Student: The target is a Sushi domain-containing protein from Haemonchus placei.

Target sequence: MGKCSDGREEALPGVCMPLTPPTNGLITYIQAGRQENFEIGTTALLYCMASHAVTGQATVVCSKDGWQPSSGLGTCDPTERQN

Starting nanobody: QVQLQESGGGLVAAGGSLRLSCAASGNTFGLPLMGWYRQAPGKERELVASILIIGITNYADSVKGRFTISRDNAKNTVYLAMASLKPEDTAVYYCAASSNTVIALGFYDEGDFDYWGQGTQVTVSS

This is the structural model for those sequences.
């Protein structure tokens, strides 16, 4: 009951944890103000290196429940080659 | 270290059009914010237009409806299409860029930009 070992761990109230960029990706955070912490309403956007495109989510938004959607940002995959 | 190179300036008659380009080179992966400033003789440098890597744009009131900023992220190049040019648009136009991955929405000032071009002259004759 008091065990939260899966991906449902809560961030501190009103803030979200920094995200790890995927390989060949960059995360840009857009906020209403110049805060040190990522507060509710902050948008994290995944931008991929040239010749790569996002697979999955390109954006997530900080909410009281953490980044949403909870599946998180996607990956950066090559656009013309599959391996 | 990023270098910015403007091009496309020149002399044009009032009512005419020009397209400025600014190519970024060096360590340019992911320039989240780019923009154009201008400075007329004897005046302060002012923001003309800005564009985020995701395509969100802002314009000074004095150029809305006449100027269009755009960018090609694959080439790390930003453009300023200027139409219906007026003599008061005469200025040195500077390209500017930020590598900061945390962007506060709203109005940007010169301190928000880490890199600057050398400027390109635009002269609009009557």
């Amino acid at each position: 009951m008091g065990k939260c070992s899966d991906g449902r761990e809560e961030a501190l109230p009103g803030v979200c944890m920094p995200l790890t960029p995927p390989t060949n990706g960059l995360i840009t955070y857009i906020q209403a103000g110049r805060q040190e912490n990522f507060e509710i309403g902050t948008t994290a956007l995944l931008y991929c290196m040239a010749s790569h495109a996002v697979t999955g989510q390109a954006t997530v938004v900080c909410s009281k429940d953490g980044w949403q959607p909870s599946s998180g940002l996607g990956t950066c995959d090559p656009t013309e080659r599959q391996n | 270290q990023v270098q910015l190179q403007e091009s496309g300036g020149g002399l044009v008659a009032a009512g005419g059009s020009l397209r400025l380009s600014c190519a970024a080179s060096g360590n340019t992966f992911g320039l989240p914010l780019m923009g154009w400033y201008r400075q007329a003789p004897g005046k302060e440098r002012e923001l003309v237009a800005s564009i985020l890597i995701i395509g969100i744009t802002n314009y000074a009131d004095s150029v809305k409806g006449r100027f269009t900023i755009s960018r090609d992220n694959a080439k790390n190049t930003v453009y300023l299409a200027m139409a219906s040019l007026k003599p008061e648009d005469t200025a040195v136009y500077y390209c500017a860029a930020s590598s900061n991955t945390v962007i506060a929405l709203g109005f940007y000032d010169e301190g928000d930009f880490d890199y600057w071009g050398q400027g390109t002259q635009v002269t609009v004759s009557s």

All structures and binding effects here are computed, not measured.

What happens in the first trial, with P to E at position 32 and A to P at position 104, numbering sequentially along the binder?

Tutor: The pair is predicted to be harmful. Originally, binder P32 grazes target T28, and A104 rests against target G33 and R34. The variant has no reliable pose, so contacts cannot explain the setback. The starting sequence remains the working design.

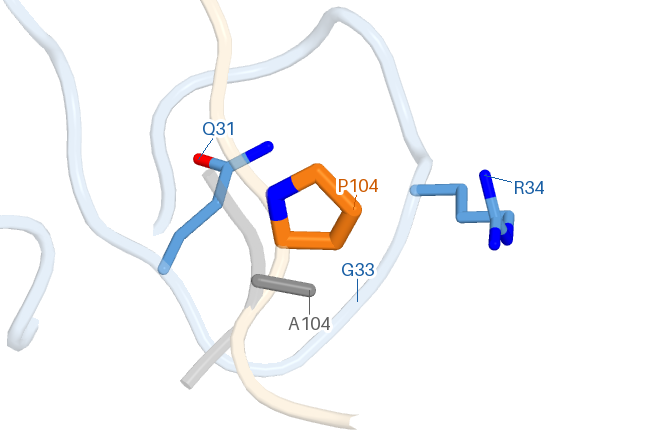
A to P at position 104 beside target Q31, G33 and R34, with the old side chain gray, the new one orange and target residues blue. In every panel, a dashed line is a polar contact in that particular model; a bond that most other predictions lack is treated as absent in the text.

Student: What about I to L at position 54 and T to Q at position 101?

Tutor: These are predicted to stabilize the complex, and both enter the working design. In CDR3, Q101 keeps the backbone hydrogen bond to target Y29 and trades packing on target L26 for hydrogen bonds to target T28 and Y47. In CDR2, L54 retains target L45 but loses I30. Binder F29 gains target Y47 and C48, while framework N73 leaves Y47. Glutamine's longer polar reach may help, but neither replacement is tested alone.

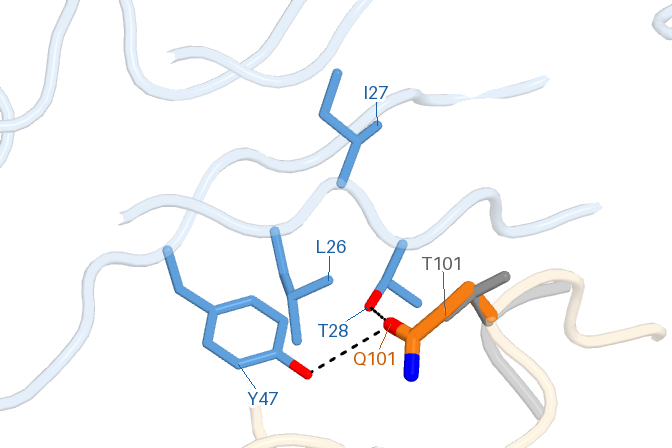
T to Q at position 101, with target L26, I27, T28 and Y47.

Student: And G to P at position 30, P to E at position 32 and Q to T at position 101?

Tutor: The predicted effect is strongly negative. In the working design, G30 skims target L26 and Y47, P32 lies against target T28, and Q101 makes its hydrogen bonds. What replaces those contacts is unclear, because the variant cannot be placed with confidence.

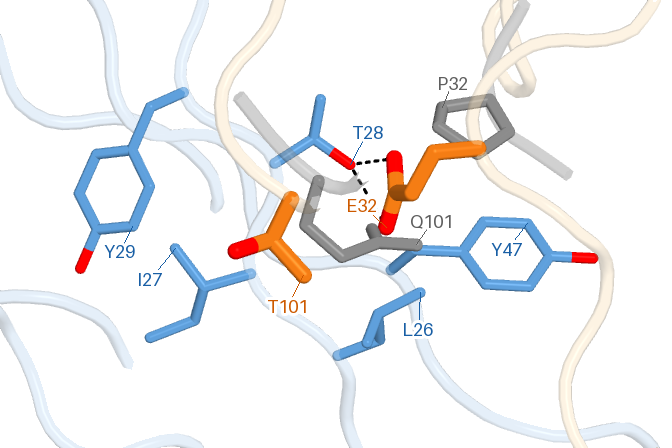
Q to T at position 101 and P to E at position 32, near target L26, T28, Y29 and Y47.

Student: How about P to E at position 32, L to I at position 54 and A to P at position 104?

Tutor: This trial is predicted to destabilize the complex greatly. It alters the residues touching target T28, L45, G33 and R34, and no dependable pose emerges to show why it fares so poorly.

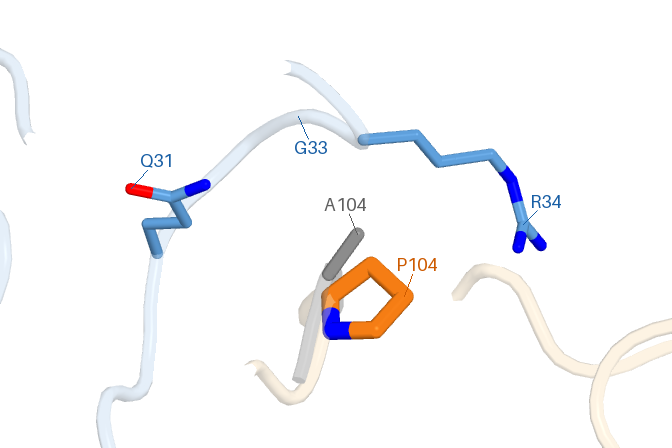
A to P at position 104, alongside target Q31, G33 and R34.

Student: What comes of G to P at position 30, Q to T at position 101 and A to P at position 104?

Tutor: Together they are predicted to be helpful, and all are carried forward. P30, in CDR1, now packs against target Y47. T101 gives up glutamine's side-chain hydrogen bonds and returns to target L26, while P104 keeps alanine's contacts with target G33 and R34. Binder F29 gains target N24, and binder I103 takes over from P32 against target T28. Proline restricts the backbone and may hold these loops in a suitable shape, though each replacement also appears in a losing combination.

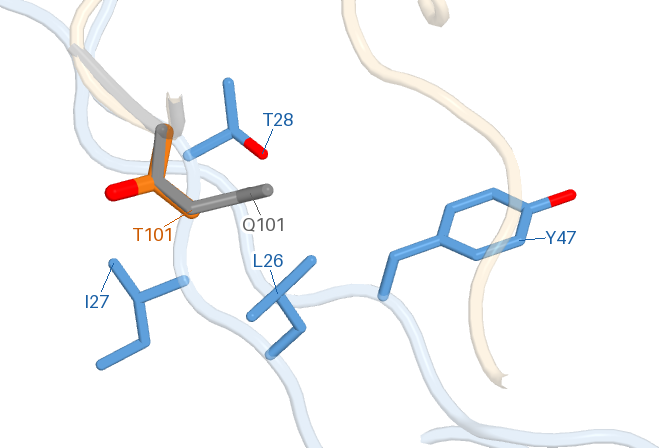
Q to T at position 101, with target L26, I27, T28 and Y47.

Student: What about L to I at position 31 and P to E at position 32?

Tutor: The predicted effect is positive, so the working design takes both. Binder position 31 has no lasting target contact before or after. Where P32 only brushes target T28, E32 packs against target T28 and Y47 and hydrogen bonds to that tyrosine, although binder L54 and I103 lose their packing on target L45 and T28. Glutamate can plausibly lay its methylene groups on the surface while its carboxylate accepts the bond. Its earlier appearances all fare poorly, however, so any benefit seems to depend on the surrounding sequence.

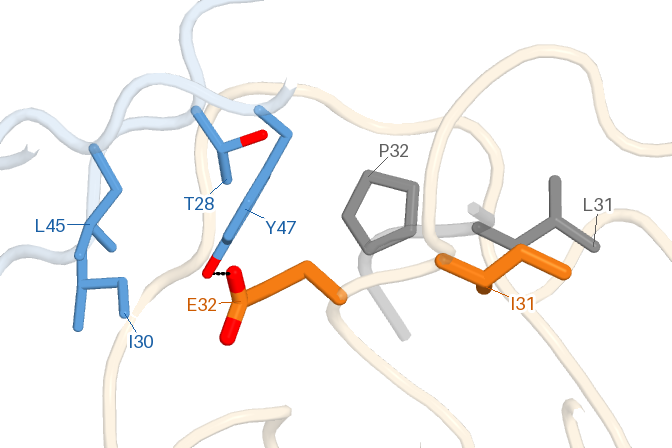
P to E at position 32 and L to I at position 31, with target T28, I30, L45 and Y47.

Student: And F to S at position 29 with L to H at position 105?

Tutor: They are predicted to be very harmful. Binder F29 covers target N24, G25, L26, C48 and M49, whereas little serine just grazes G25 and M49. H105 still touches target I30, but exchanges leucine's backbone bond with target Q31 for a hydrogen bond to the backbone of target Y29. The pose shifts, and binder E32 loses its hydrogen bond. Removing the broad aromatic surface probably contributes.

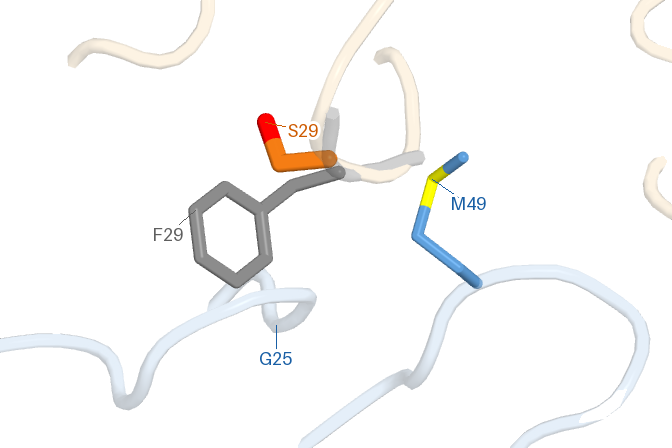
F to S at position 29 near target G25 and M49, with the old binder laid onto the new pose.

Student: How do E to D at position 32 and T to E at position 101 fare?

Tutor: They are predicted to destabilize the complex sharply. D32 only skims target L26 and T28 and loses Y47, suggesting that the same charge on a shorter side chain cannot reach. E101 preserves the backbone bond with target Y29 but no longer packs against the hydrophobic target L26.

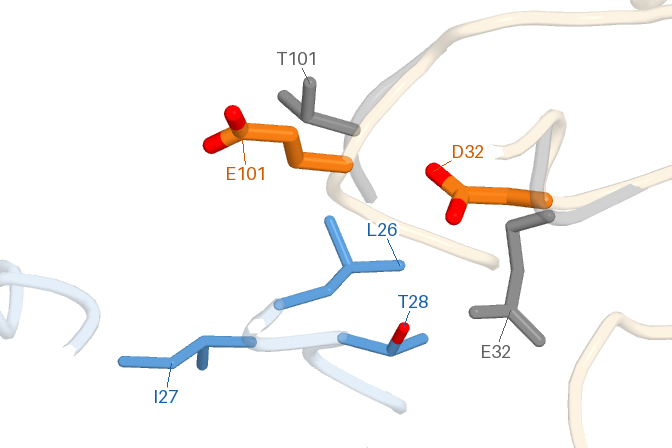
E to D at position 32 and T to E at position 101 near target L26, I27 and T28, with the old binder overlaid on the new pose.

Student: What about E to P at position 32 and L to A at position 105?

Tutor: The predicted effect is markedly negative. P32 touches target T28 but loses both packing and hydrogen bonding with target Y47. A105 sits against target G33, giving up target I30 and the backbone bond to Q31. Binder V102 and P104 also lose target F38 and G33, respectively, so leucine's bulk may help seat this whole stretch.

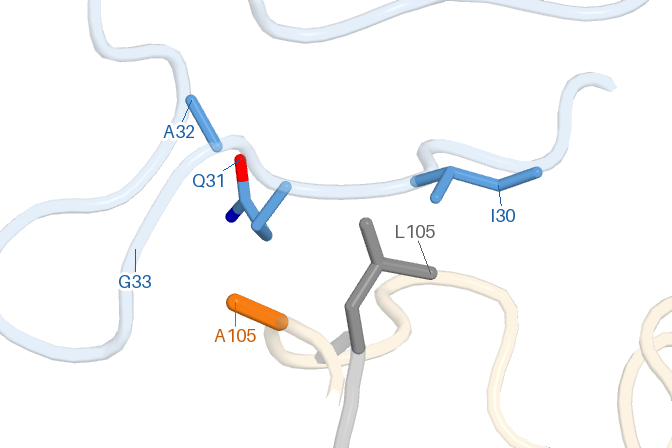
L to A at position 105, with target I30, Q31, A32 and G33.

Student: And F to W at position 29, E to V at position 32 and T to I at position 101?

Tutor: This set is predicted to be highly harmful. All three keep their packing partners, but valine's side chain cannot hydrogen bond to target Y47, and binder T28 leaves target M49. The missing bond or tryptophan's extra bulk could matter, though such similar contacts only partly explain so large a drop.

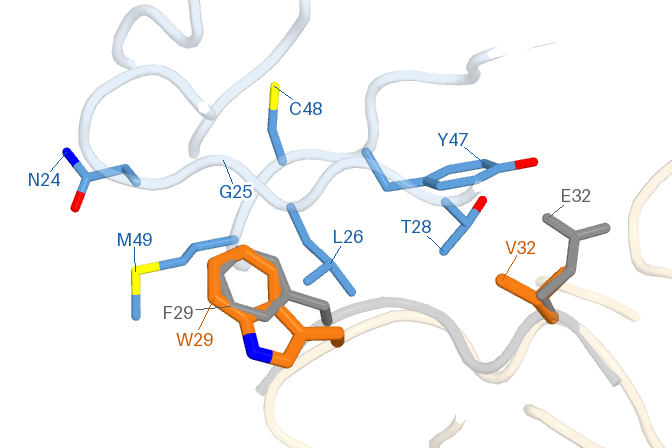
F to W at position 29 and E to V at position 32, among target N24, G25, L26, T28, Y47, C48 and M49.

Student: What follows from I to T at position 53, T to S at position 101 and D to G at position 112?

Tutor: They are predicted to destabilize the complex severely. Beforehand, binder I53 meets target Y47, T101 meets target L26, and D112 forms a salt bridge with target R34. The replacements remove nonpolar surface and a charge, but without a trustworthy pose that explanation is tentative.

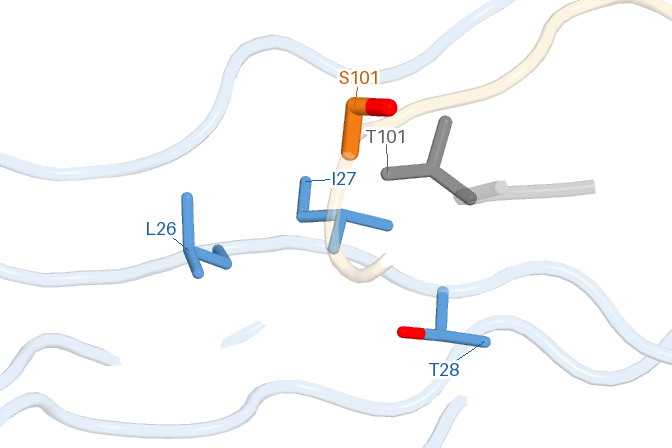
T to S at position 101, beside target L26, I27 and T28.

Student: How about V to T at position 102 and Y to W at position 108?

Tutor: Here the predicted effect is strongly negative. Binder V102 nestles against target Y29, Q31 and F38, while threonine keeps only Q31. Either residue at binder position 108 hardly reaches target R34. Position 102 is therefore the likelier cause: threonine has valine's shape, but puts a hydroxyl where aromatic neighbors probably favor a methyl group.

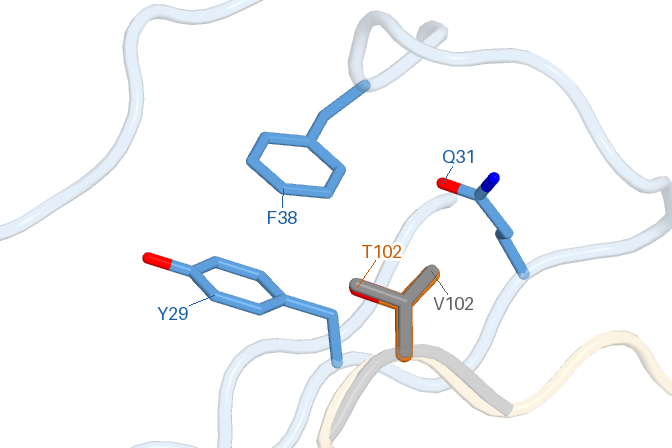
V to T at position 102, with target Y29, Q31 and F38.

Student: And P to K at position 104, L to P at position 105 and Y to F at position 108?

Tutor: The combination is predicted to be very harmful. K104 only brushes the target loop that proline packs against, and F108 loses tyrosine's faint touch on target R34. P105 leaves target I30 for Q31, A32 and G33 and, having no amide hydrogen, cannot donate a backbone hydrogen bond. The bond to target Q31 disappears, the binder shifts, and its D112 salt bridge breaks.

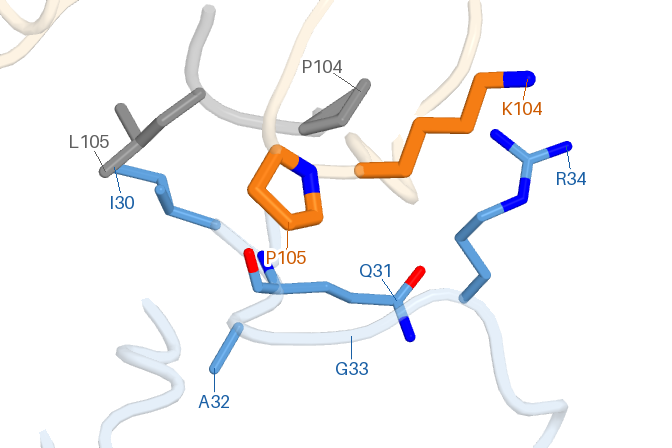
L to P at position 105 and P to K at position 104, along target I30 through R34.

Student: What about P to G at position 30, E to P at position 32 and P to R at position 104?

Tutor: These are predicted to destabilize the complex substantially. Binder P30 and E32 both contact target Y47 beforehand, and P104 lies against target G33 and R34. Glycine may loosen CDR1, and arginine may repel target R34, but there is no reliable pose to support either idea.

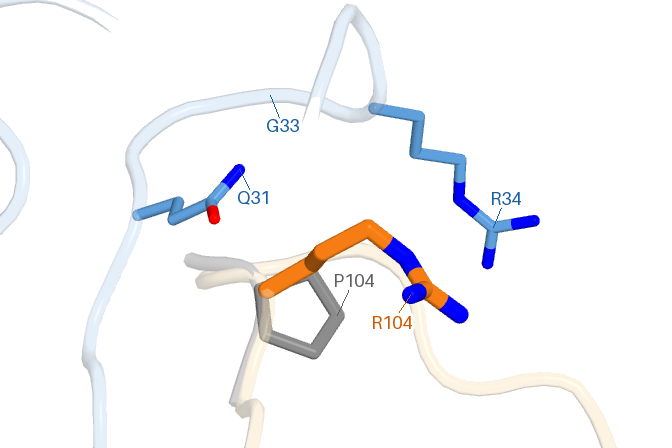
P to R at position 104, near target Q31, G33 and R34.

Student: What happens with E to H at position 32, I to N at position 103 and L to I at position 105?

Tutor: A large negative effect is predicted. In the working design, E32 bonds to target Y47, I103 pairs its backbone with target Y29 and Q31, and L105 continues that pairing. Asparagine favors strands less than isoleucine does, which might matter, but the new contacts are uncertain.

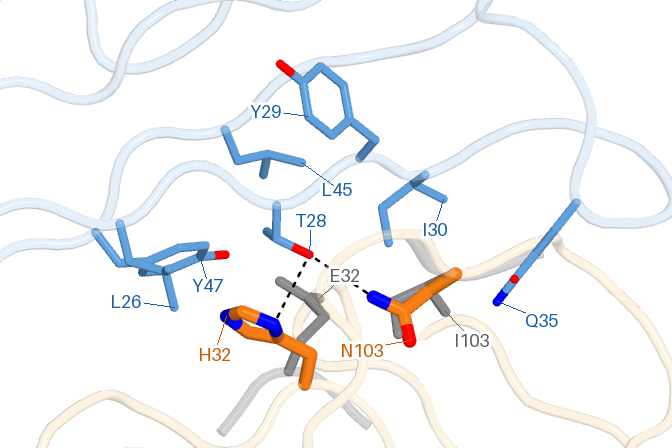
I to N at position 103 and E to H at position 32, with target residues including T28, Y29, I30 and Y47.

Student: And I to S at position 103, Y to F at position 108 and D to N at position 112?

Tutor: This trial is predicted to be severely harmful. Serine may support the backbone pairing less well, and neutral asparagine cannot form a salt bridge with target R34, which binder Y108 only grazes. With no credible placement for the variant, these remain inferences.

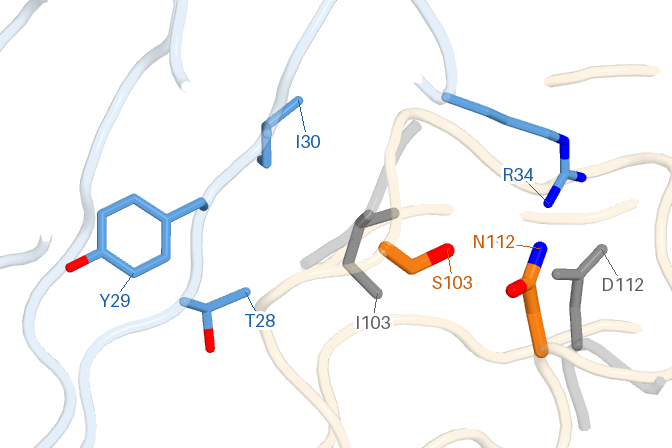
I to S at position 103 and D to N at position 112 near target T28, Y29, I30 and R34, with the variant laid onto the earlier design's pose.

Student: How about T to Y at position 28, F to Y at position 29 and D to S at position 112?

Tutor: Their predicted effect is heavily negative. Binder T28 and F29 both lean on target M49, so tyrosines might crowd that patch, while serine removes the charge facing target R34. The pose is too uncertain to separate these possibilities.

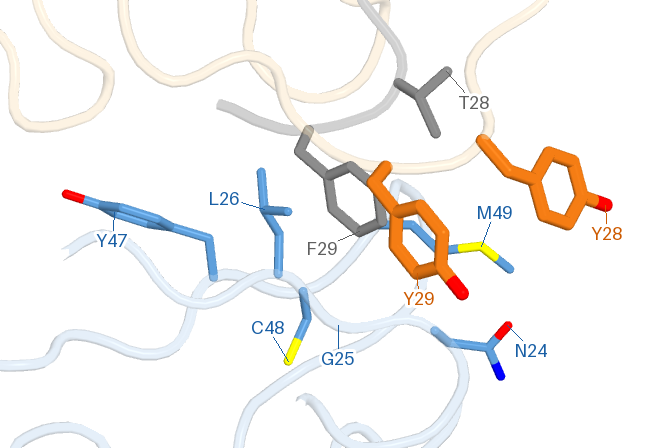
F to Y at position 29 and T to Y at position 28, with target N24, G25, L26, Y47, C48 and M49.

Student: What about T to R at position 101, V to P at position 102 and D to A at position 112?

Tutor: They are predicted to destabilize the complex greatly. R101 loses target L26 and the backbone bond to target Y29. P102 keeps target Y29 and F38 but drops Q31, and A112 has no salt bridge. The binder moves, drawing its F29 off target N24 and G25. Disrupted strand pairing and the lost charge plausibly both contribute.

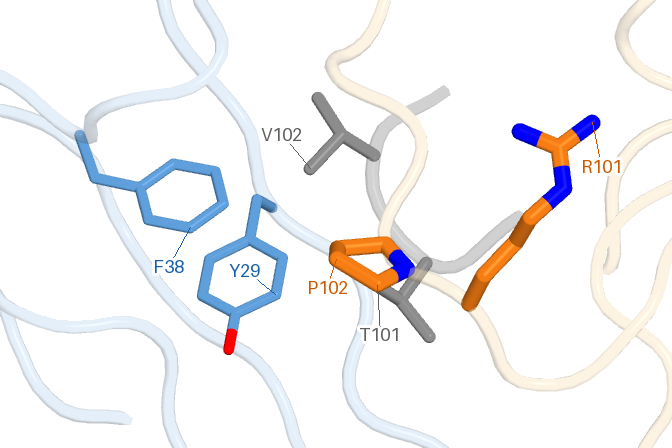
V to P at position 102 and T to R at position 101 near target Y29 and F38, with the old binder superimposed on the new pose.

Student: Which design comes out best overall?

Tutor: The working design from the sixth trial, which is predicted to form a far more stable complex than the start, with a confidently modelled interface. It carries G to P at position 30, L to I at position 31, P to E at position 32, I to L at position 54 and A to P at position 104.

Its sequence is: QVQLQESGGGLVAAGGSLRLSCAASGNTFPIELMGWYRQAPGKERELVASILILGITNYADSVKGRFTISRDNAKNTVYLAMASLKPEDTAVYYCAASSNTVIPLGFYDEGDFDYWGQGTQVTVSS

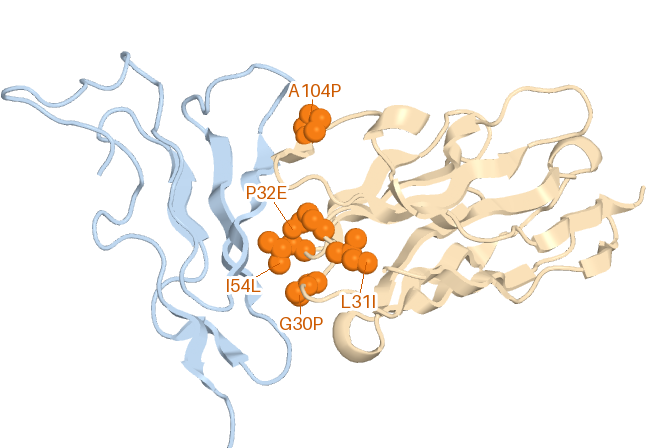
The whole final complex, with the target pale blue, the binder pale orange and side chains that differ from the start as orange spheres.

Student: So what does this target want from a binder?

Tutor: The predictions favor a CDR3 whose backbone pairs with target Y29 and Q31 through T101, I103 and L105. Around that pairing, they favor nonpolar V102 against target Y29 and F38, compact P104 by target G33 and R34, leucine at 105 over target I30, and acidic D112 opposite target R34.

Elsewhere they favor phenylalanine at binder position 29 across target L26, C48 and M49, with binder P30 and I53 packing on target Y47. In this final setting, glutamate at position 32 has the reach to hydrogen bond to that tyrosine.

Since the replacements come in groups, each preference is an inference. Still, the predictions argue against shrinking the binder's hydrophobic side chains at 29 or 105, adding polarity at 102 or 103, putting proline at 102 or 105, placing a positive charge at 104, or removing the negative charge at 112.